Recognition of a bacterial phosphatase by a designed minibinder

The target was a phosphotyrosine protein phosphatase from Microbacterium, possibly a single domain of the full protein. Its site combined nonpolar side chains from helices and a loop with acidic and basic residues nearby. The binder had 66 residues, forming an arginine-rich leading loop and two helices. All structures and binding effects described here were computed, and none was measured.

Target sequence: MPPLHVLFVCSRNRLRSPTAEAVFRDWPGIEVASVGLKPDAEEVATPEDIAWADLILVMEPTHKRELSRRFVPQLRDTRVVVLGIPNDYGFMDADLVERLRRVVPRHLP

Starting binder: MPRRRRFARRRARTPASQRRREFYRIGLQIARRFLALRRAGLFGPEYQLVRREYNALQQRYYRPFD

Predicted structure:
Amino acid sequence: MPPLHVLFVCSRNRLRSPTAEAVFRDWPGIEVASVGLKPDAEEVATPEDIAWADLILVMEPTHKRELSRRFVPQLRDTRVVVLGIPNDYGFMDADLVERLRRVVPRHLP
Amino acid sequence: MPRRRRFARRRARTPASQRRREFYRIGLQIARRFLALRRAGLFGPEYQLVRREYNALQQRYYRPFD
């Protein structure tokens, strides 16, 4: 069976969303990726990324609003979940890893 | 109803993003060790060694690759 495509989204794709991608890389039955919404992001979100995703997990409500404004055609039936993870974490912060393990799995198969 | 999304290929990563994946993998190992030591209440020499490893990796992560 093809995997469920899960896209993690934050602003710059350097701290929160790449940590999430790393933590859930080996989760069974999914394929994960991460992108950022700002022009200076490490991987800048494209319409192709949004169309690829079956499930989008964003860190903050502002990310969902920006996605909804920018990617209307690609988001018709795609589920977008706000995780409520503030921009308070450094590189691969252990507290961030623990929080992601607590809040992400209920949205996965 | 299923769509054709599940057969779509993920676009290629940028070279910079590919190079950073090793930092994420090593960083995850370090984070797991921090969490295990914290749960065990072990804040002594092993914890301080893991902290030094984290600080070194973090410094390299924030430096330009080229």
């Amino acid at each position: 069976m093809p995997p469920l495509h899960v896209l993690f989204v934050c602003s710059r794709n350097r701290l929160r969303s790449p940590t999430a991608e790393a933590v859930f890389r080996d989760w069974p039955g999914i394929e994960v990726a991460s992108v950022g919404l700002k022009p200076d992001a490490e991987e800048v979100a494209t319409p192709e990324d949004i169309a690829w995703a079956d499930l989008i997990l964003v860190m903050e409500p502002t990310h969902k609003r920006e996605l909804s404004r920018r990617f209307v055609p690609q988001l018709r039936d795609t589920r977008v979940v706000v995780l409520g993870i503030p921009n308070d974490y450094g590189f691969m912060d252990a507290d961030l890893v623990e929080r992601l393990r607590r809040v992400v799995p209920r949205h996965l198969p | 109803m299923p769509r054709r999304r599940r057969f779509a290929r993920r676009r290629a990563r940028t070279p910079a993003s590919q190079r950073r994946r090793e930092f994420y993998r090593i960083g995850l190992q370090i984070a797991r060790r921090f969490l295990a030591l914290r749960r065990a209440g072990l804040f002594g020499p092993e914890y301080q060694l893991v902290r030094r490893e984290y600080n070194a990796l973090q410094q390299r992560y924030y430096r330009p690759f080229d």

Each candidate was made from the best design so far, called the template, and compared with it.

The first candidate swapped arginine 11 to tyrosine, leucine 35 to tyrosine and tyrosine 62 to valine. In the binder's leading loop, Arg11 had formed salt bridges with target Glu43 and Asp49. Leu35, in the first helix, had rested on target Ala94 and Glu98, and Tyr62, in the second, on target Phe91. Predicted binding was greatly reduced, and the binder could not be placed reliably. Lost charge pairing or crowding at position 35 may have contributed.

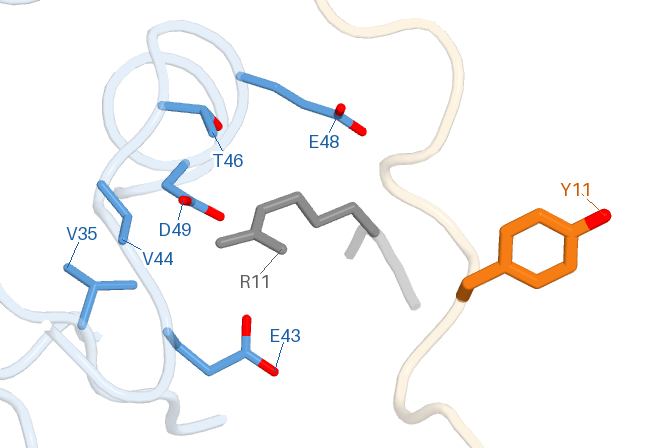
Arginine 11 to tyrosine is overlaid on the template's pose near target Glu43, Val44 and Asp49, with the old side chain gray, the new one orange and target residues blue. Dashes in these pictures mark polar contacts in a single prediction; only those that persist from model to model count as bonds in the text.

The second changed phenylalanine 7 to isoleucine, arginine 11 to glutamine and phenylalanine 23 to valine. Loop residue Phe7 had lacked a steady partner, Arg11 had held its salt bridges, and first-helix Phe23 had touched target Phe91. This was expected to be a weaker binder. In a shifted pose, Ile7 reached target Trp52 and Val23 still met target Phe91, but Gln11 held nothing. The lost salt bridges plausibly outweighed the new packing.

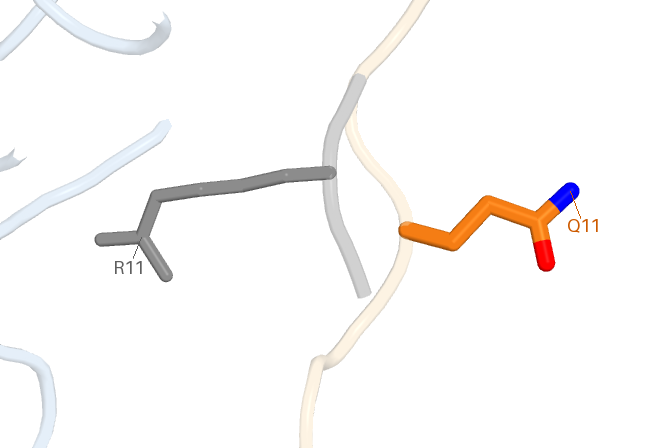
Arginine 11 to glutamine is shown with the old binder laid onto the new pose and no target residue close enough to draw.

Next came arginine 10 to leucine, arginine 13 to tyrosine and glycine 27 to threonine. In the loop, Arg10 had paired with target Asp49 and lain against Ala33 and Trp52, while Arg13 had paired with target Glu21. First-helix Gly27 had grazed target Phe91 and Met92. The set was predicted to be very harmful, and no dependable pose emerged. Fewer positive charges, or a branched side chain where glycine had left room, could have been responsible.

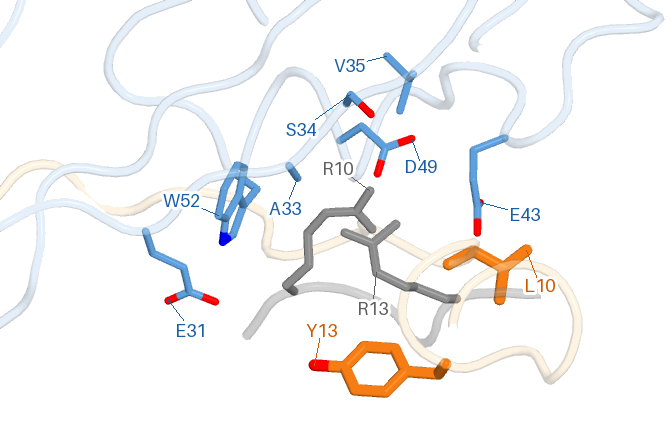
Arginine 10 to leucine and arginine 13 to tyrosine are overlaid on the template's pose near target Ala33, Glu43, Asp49 and Trp52.

The fourth candidate changed arginine 4 to proline and arginine 10 to asparagine, both in the loop. Arg4 had made no lasting contact, while Arg10 had engaged target Ala33, Asp49 and Trp52. Predicted binding was improved, and this became the template. Neither new residue held the target, but the binder shifted, with Thr14 hydrogen bonding to target Glu42 and Arg20 to target Asn13. The benefit may therefore have been indirect.

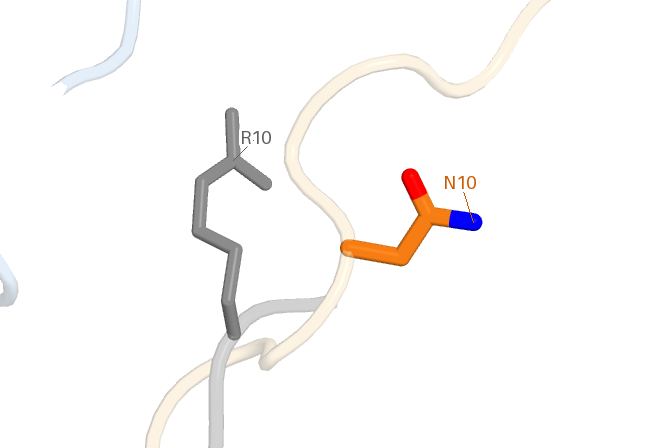
Arginine 10 to asparagine is shown with the old binder laid onto the new pose and no target residue within drawing range.

The fifth combined arginine 13 to serine, arginine 32 to lysine and arginine 38 to histidine. Arg13 had now lain against target Glu43, bonding through its own backbone. On the first helix, Arg32 had sat near the like-charged target Arg101, and Arg38 had paired with target Asp95. A much weaker binder was expected, with no trustworthy placement. Histidine is short and mostly uncharged, so it probably could not preserve the salt bridge.

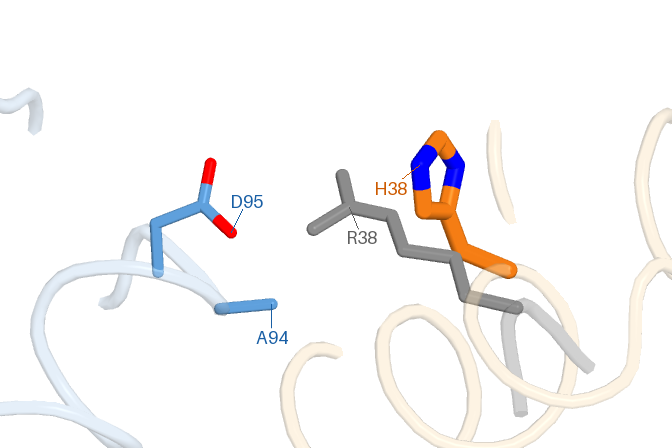
Arginine 38 to histidine is overlaid on the template's pose beside target Ala94 and Asp95.

The sixth swapped tyrosine 24 to phenylalanine and glutamine 58 to alanine. First-helix Tyr24 had hydrogen bonded to target Glu21 and also touched Ala22, Arg25, Phe91 and Met92. Second-helix Gln58 had only brushed target Phe91. The pair was predicted to be neutral and was not kept. The pose moved, placing Phe24 against target Pro18, Thr19, Phe91 and Met92, and Ala58 against Phe91. New packing may have offset the lost hydrogen bond.

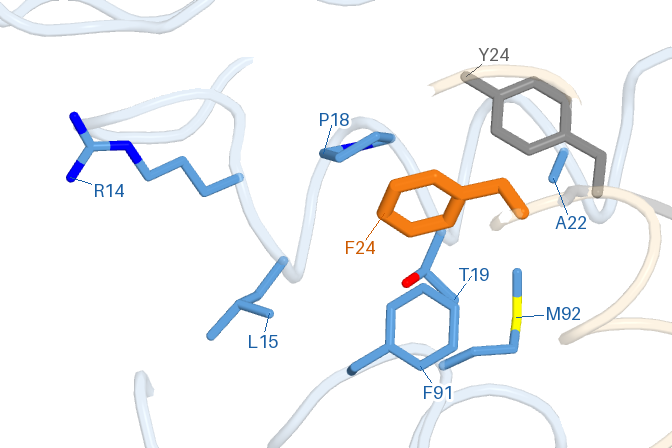
Tyrosine 24 to phenylalanine is shown among target Pro18, Thr19, Phe91 and Met92.

Three first-helix swaps followed: arginine 20 to lysine, leucine 28 to alanine and arginine 38 to isoleucine. Arg20 had hydrogen bonded to target Asn13 and Ser34, Leu28 had covered target Ala22, Val23, Met92 and Val97, and Arg38 had paired with target Asp95. Together they were predicted to be highly deleterious, leaving no reliable pose. Each was suspect, since lysine offers fewer hydrogen bonding directions, alanine less nonpolar surface and isoleucine no charge.

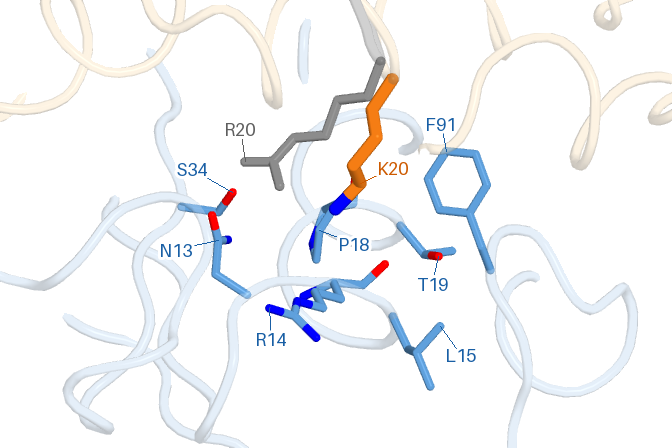
Arginine 20 to lysine is overlaid on the template's pose near target Asn13, Pro18 and Ser34.

The eighth candidate also altered that helix, with tyrosine 24 to phenylalanine, isoleucine 26 to arginine and arginine 32 to asparagine. Tyr24 had bonded to target Glu21 amid its packing contacts, Ile26 had lacked a partner, and Arg32 had faced target Arg101. It was expected to be a stronger binder and became the template. As the pose shifted, Phe24 settled on target Pro18, Thr19, Phe91 and Met92, Arg26 stayed free, and Asn32 hydrogen bonded to target Arg101. Replacing repulsion with a hydrogen bond was a likely benefit, although that swap was not tested alone.

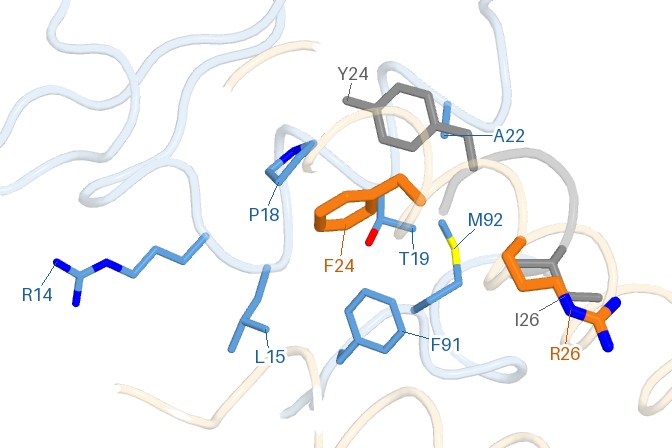
Tyrosine 24 to phenylalanine and isoleucine 26 to arginine are shown with target Pro18, Thr19, Phe91 and Met92.

The ninth changed glycine 27 to asparagine, leucine 35 to glutamine and tyrosine 61 to phenylalanine. Gly27 had skimmed target Phe91 and Met92, and Leu35 had covered target Ala94, Val97 and Glu98. Second-helix Tyr61 had touched target Phe91 and bonded to the backbone of target Arg14. Predicted binding was sharply reduced, and the pose was uncertain. Polar amides probably suited the nonpolar surface poorly, and phenylalanine lacked tyrosine's bonding hydroxyl.

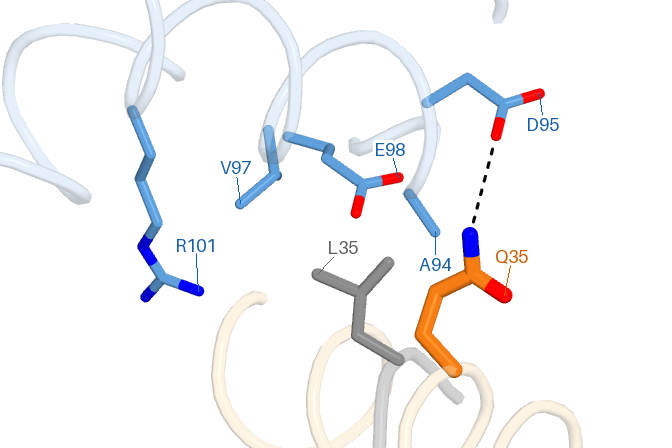
Leucine 35 to glutamine is shown beside target Ala94, Val97 and Glu98.

In the loop, the tenth swapped arginine 3 to proline and arginine 9 to aspartate. Arg3 had grazed target Asp77, while Arg9 had paired with target Asp49 and rested on Ala33 and Trp52. These swaps were predicted to be harmless, and the template stayed. Pro3 was unengaged, Asp9 lay near the like-charged target Glu31, and Phe7 gained contact with target Asp49. The loop apparently could rearrange around a charge reversal.

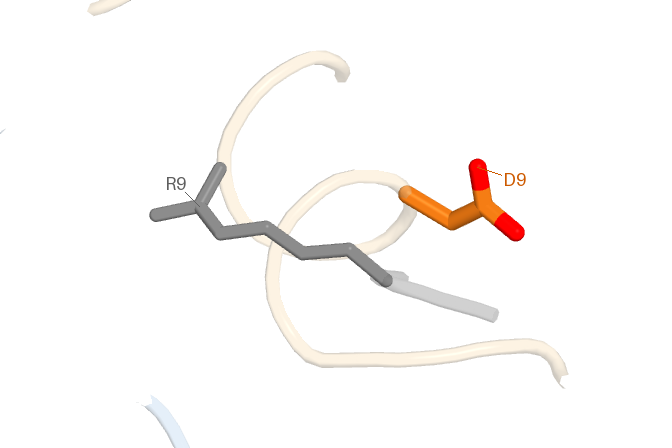
Arginine 9 to aspartate is shown with the old binder laid onto the new pose and no target residue near enough to include.

The eleventh carried arginine 3 to glutamine, arginine 9 to histidine and arginine 39 to lysine. Arg3 and Arg9 had the contacts just described, and first-helix Arg39 had no steady ones. Predicted binding was essentially unchanged, so the swaps were dropped. Gln3 and Lys39 were free, while His9 kept the packing and hydrogen bonded to target Asp49 and Glu31, perhaps compensating for the salt bridge.

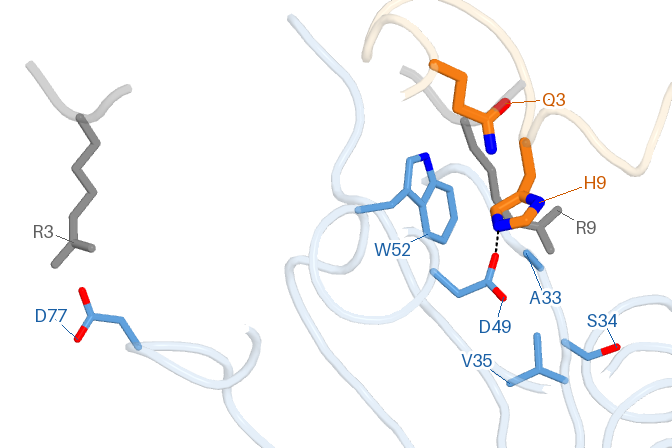
Arginine 9 to histidine and arginine 3 to glutamine are shown with target Ala33, Asp49, Trp52 and Asp77.

The twelfth changed arginine 21 to glutamine and leucine 28 to glutamine on the first helix. Arg21 had been close to target Arg25, and Leu28 had nestled against target Val23, Met92 and Val97. The result was expected to be a far weaker binder. Gln21 gained hydrogen bonds to target Glu21 and Arg25, but Gln28 lost target Val97, and binder Arg11 and Arg20 also lost contacts. Together with the earlier alanine swap, this suggested that position 28 needed nonpolar bulk.

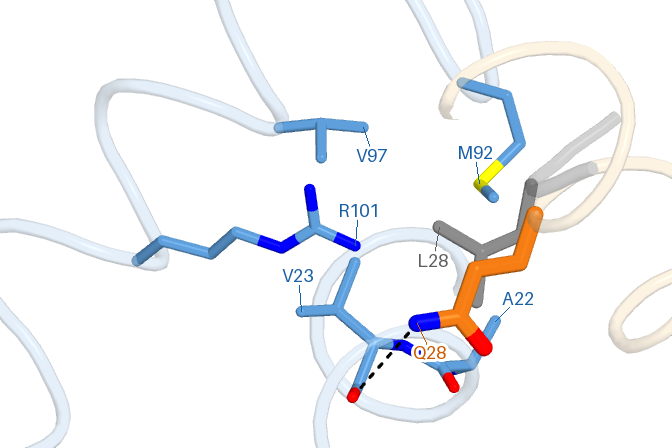
Leucine 28 to glutamine is shown among target Val23, Met92 and Val97.

Arginine 6 to asparagine and tyrosine 62 to leucine made up the thirteenth. Loop residue Arg6 had brushed target His5 and Trp52, while Tyr62 had touched target Leu15 and Phe91 and bonded to the latter's backbone. The candidate was predicted to be neutral and was set aside. Neither replacement held the target, so the Tyr62 contacts seemed dispensable, though a new salt bridge from Arg3 to target Asp54 may have compensated.

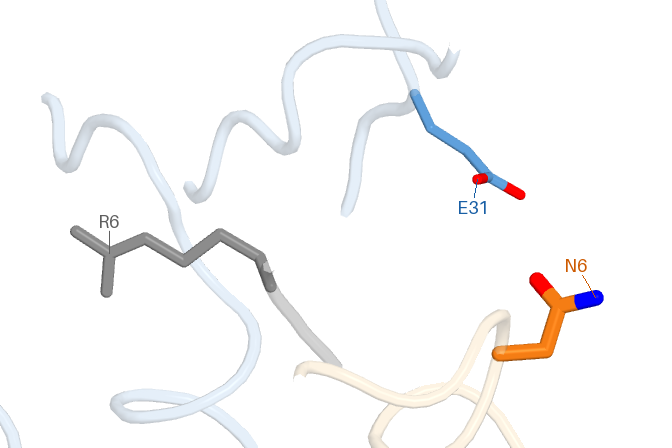
Arginine 6 to asparagine is shown near target Glu31, with the old binder laid onto the new pose.

The fourteenth swapped tyrosine 54 to alanine and glutamine 58 to alanine on the second helix. Both had leaned on target Phe91, and Tyr54 had bonded to its backbone. Predicted binding was reduced. Ala58 kept its contact, whereas Ala54 had none. Because Ala58 had appeared in a neutral candidate, the missing tyrosine was the likelier cause.

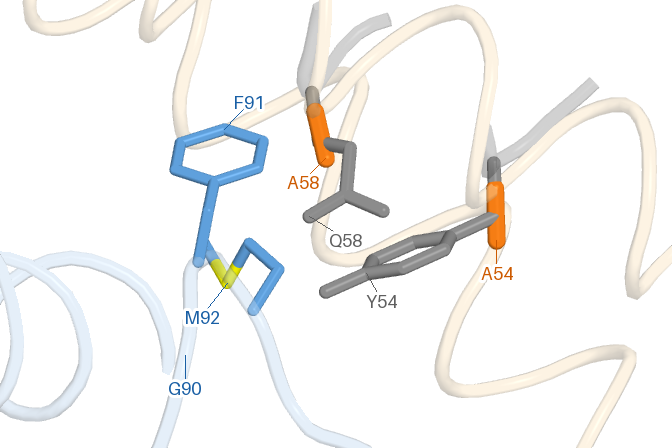
Tyrosine 54 to alanine and glutamine 58 to alanine are shown against target Gly90, Phe91 and Met92.

The fifteenth paired asparagine 32 to aspartate with arginine 38 to serine. Asn32 had hydrogen bonded to target Arg101, and Arg38 had bridged to target Asp95. The combination was predicted to be harmful. Asp32 formed a salt bridge with target Arg101, but Ser38 reached nothing, and binder Ala31 and Phe34 lost their hold on target Ala94. Arg38 may have helped tether this end of the helix.

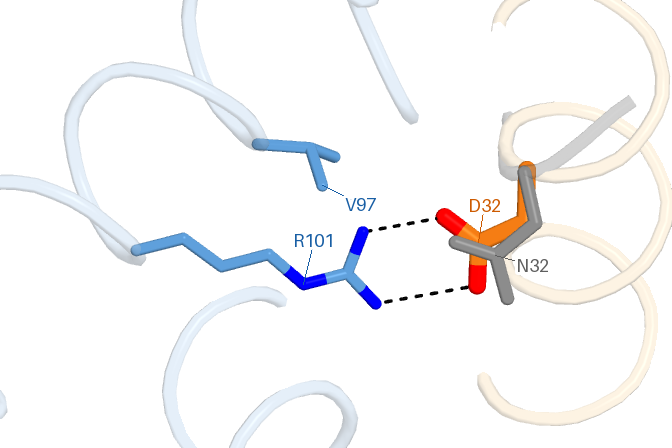
Asparagine 32 to aspartate is shown beside target Val97 and Arg101.

The sixteenth changed arginine 20 to threonine, phenylalanine 23 to leucine and leucine 35 to tyrosine. Arg20 had engaged target Asn13 and Glu42, Phe23 target Phe91, and Leu35 target Ala94, Val97 and Glu98. Predicted binding was severely reduced. Thr20 bonded to target Glu42 but not Asn13, and Leu23 retained its partner. Tyr35 bonded to the target backbone at Met92 and Ala94, yet binder Ala31 and Phe34 lost their packing, as though the larger ring had propped the helix away.

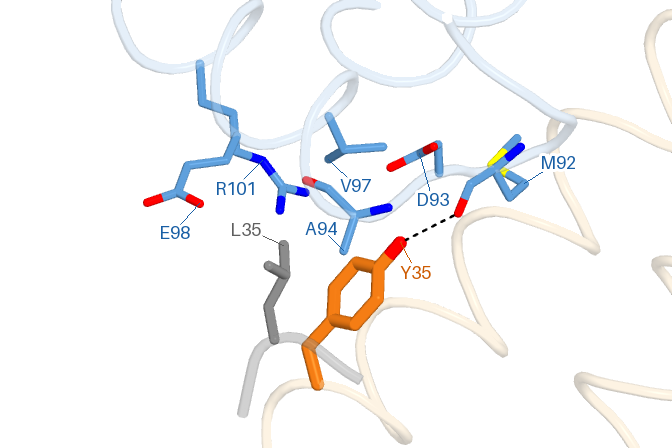
Leucine 35 to tyrosine is shown with target Met92, Ala94, Val97 and Glu98.

The seventeenth introduced arginine 6 to histidine, glycine 27 to alanine and tyrosine 54 to phenylalanine. Arg6 had lightly touched target His5 and Trp52, Gly27 had grazed target Phe91 and Met92, and Tyr54 had both packed against and bonded to target Phe91. These swaps were predicted to be deleterious. His6 was free, and Ala27 and Phe54 each met target Phe91 and Met92, but Ala31 left target Ala94 and Val97. The added methyl may have acted as a wedge, or the missing hydroxyl may have mattered.

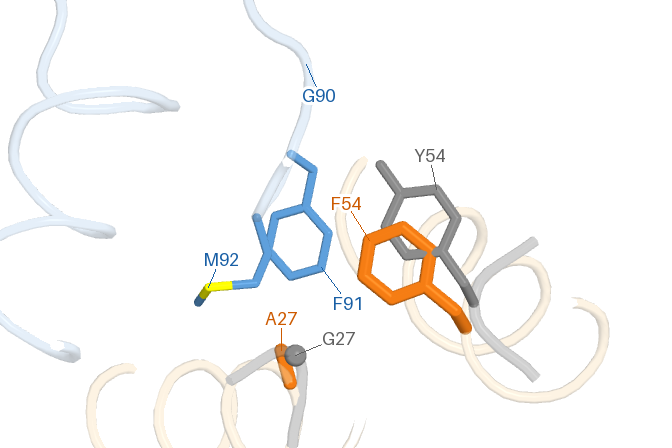
Tyrosine 54 to phenylalanine and glycine 27 to alanine are shown beside target Gly90, Phe91 and Met92.

The eighteenth swapped leucine 35 to threonine, leucine 57 to valine and tyrosine 61 to leucine. Leu35 had covered target Ala94, Val97 and Glu98. On the second helix, Leu57 and Tyr61 had touched target Phe91, with Tyr61 also bonding to target Arg14. A much weaker binder was expected. Thr35 scarcely reached target Ala94, and although Val57 and Leu61 still met target Phe91, the hydrogen bond was gone. The smaller side chains probably filled the interface less well.

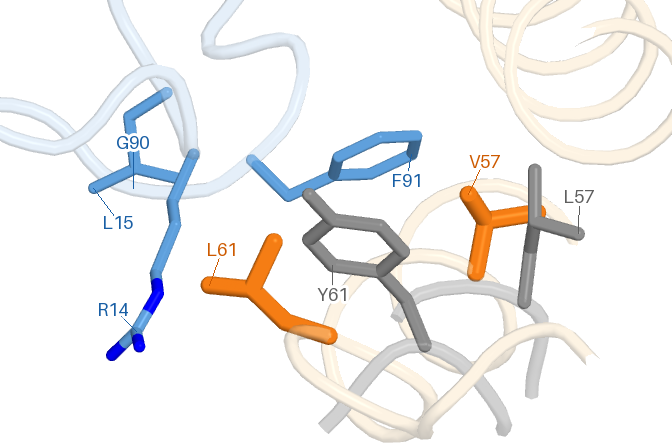
Tyrosine 61 to leucine and leucine 57 to valine are shown with target Arg14, Leu15 and Phe91.

The nineteenth changed phenylalanine 7 to valine, serine 17 to arginine and aspartate 66 to leucine. Phe7 had brushed target Trp52, first-helix Ser17 had barely reached target Glu43, and Asp66, at the tail, had lacked a partner. The swaps were predicted to be beneficial and were kept. Val7 rested on target Trp52, Arg17 formed a salt bridge with target Glu43, and Leu66 remained free. Either new contact could have helped, with arginine supplying reach and charge that serine lacked.

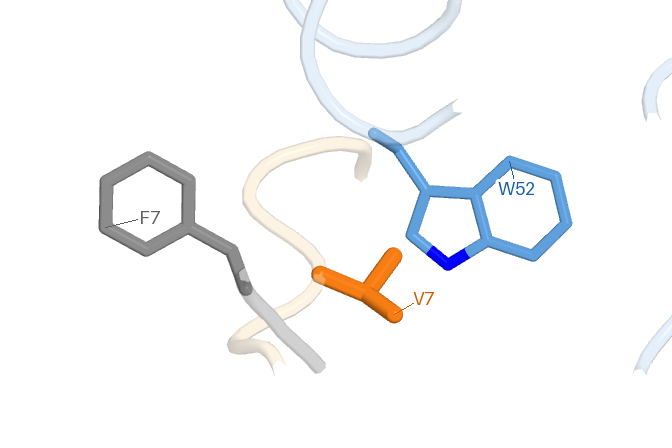
Phenylalanine 7 to valine is shown beside target Trp52, with the old binder laid onto the new pose.

That candidate was the best overall, carrying Pro4, Val7, Asn10, Arg17, Phe24, Arg26, Asn32 and Leu66. Its interface was modelled with confidence, and it was expected to be a far stronger binder than the starting design.

Final binder: MPRPRRVARNRARTPARQRRREFFRRGLQIANRFLALRRAGLFGPEYQLVRREYNALQQRYYRPFL

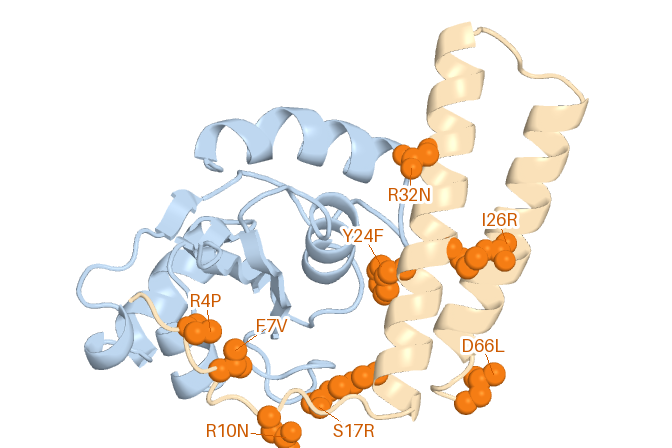
The whole final complex is shown with the target pale blue, the binder pale orange and the side chains that differ from the start as orange spheres.

Because swaps always came in groups, the preferences at single positions remained inferences. The predictions favored a nonpolar enclosure for target Phe91, built from binder Phe23, Phe24, Tyr54, Leu57 and Tyr61, with both tyrosines able to hydrogen bond to the target backbone. They favored leucines at positions 28 and 35, glycine at 27, and Ala31 seated against target Ala94 and Val97. Around this core they favored arginines at 17, 20 and 38, facing target Glu43, Asn13 and Asp95 respectively, and a neutral hydrogen bonding side chain at 32, opposite target Arg101.

Binder positions 3, 6, 9, 58 and 62 appeared more forgiving, although the final leading loop still offered arginines, including Arg11, to the target's acidic residues. The predictions argued against shrinking either core leucine or making it polar, enlarging positions 27 or 35, and giving up Arg20, Arg38 or the hydroxyls of Tyr54 and Tyr61. They did not favor new hydrogen bonds or salt bridges that came at the cost of the first helix's close packing.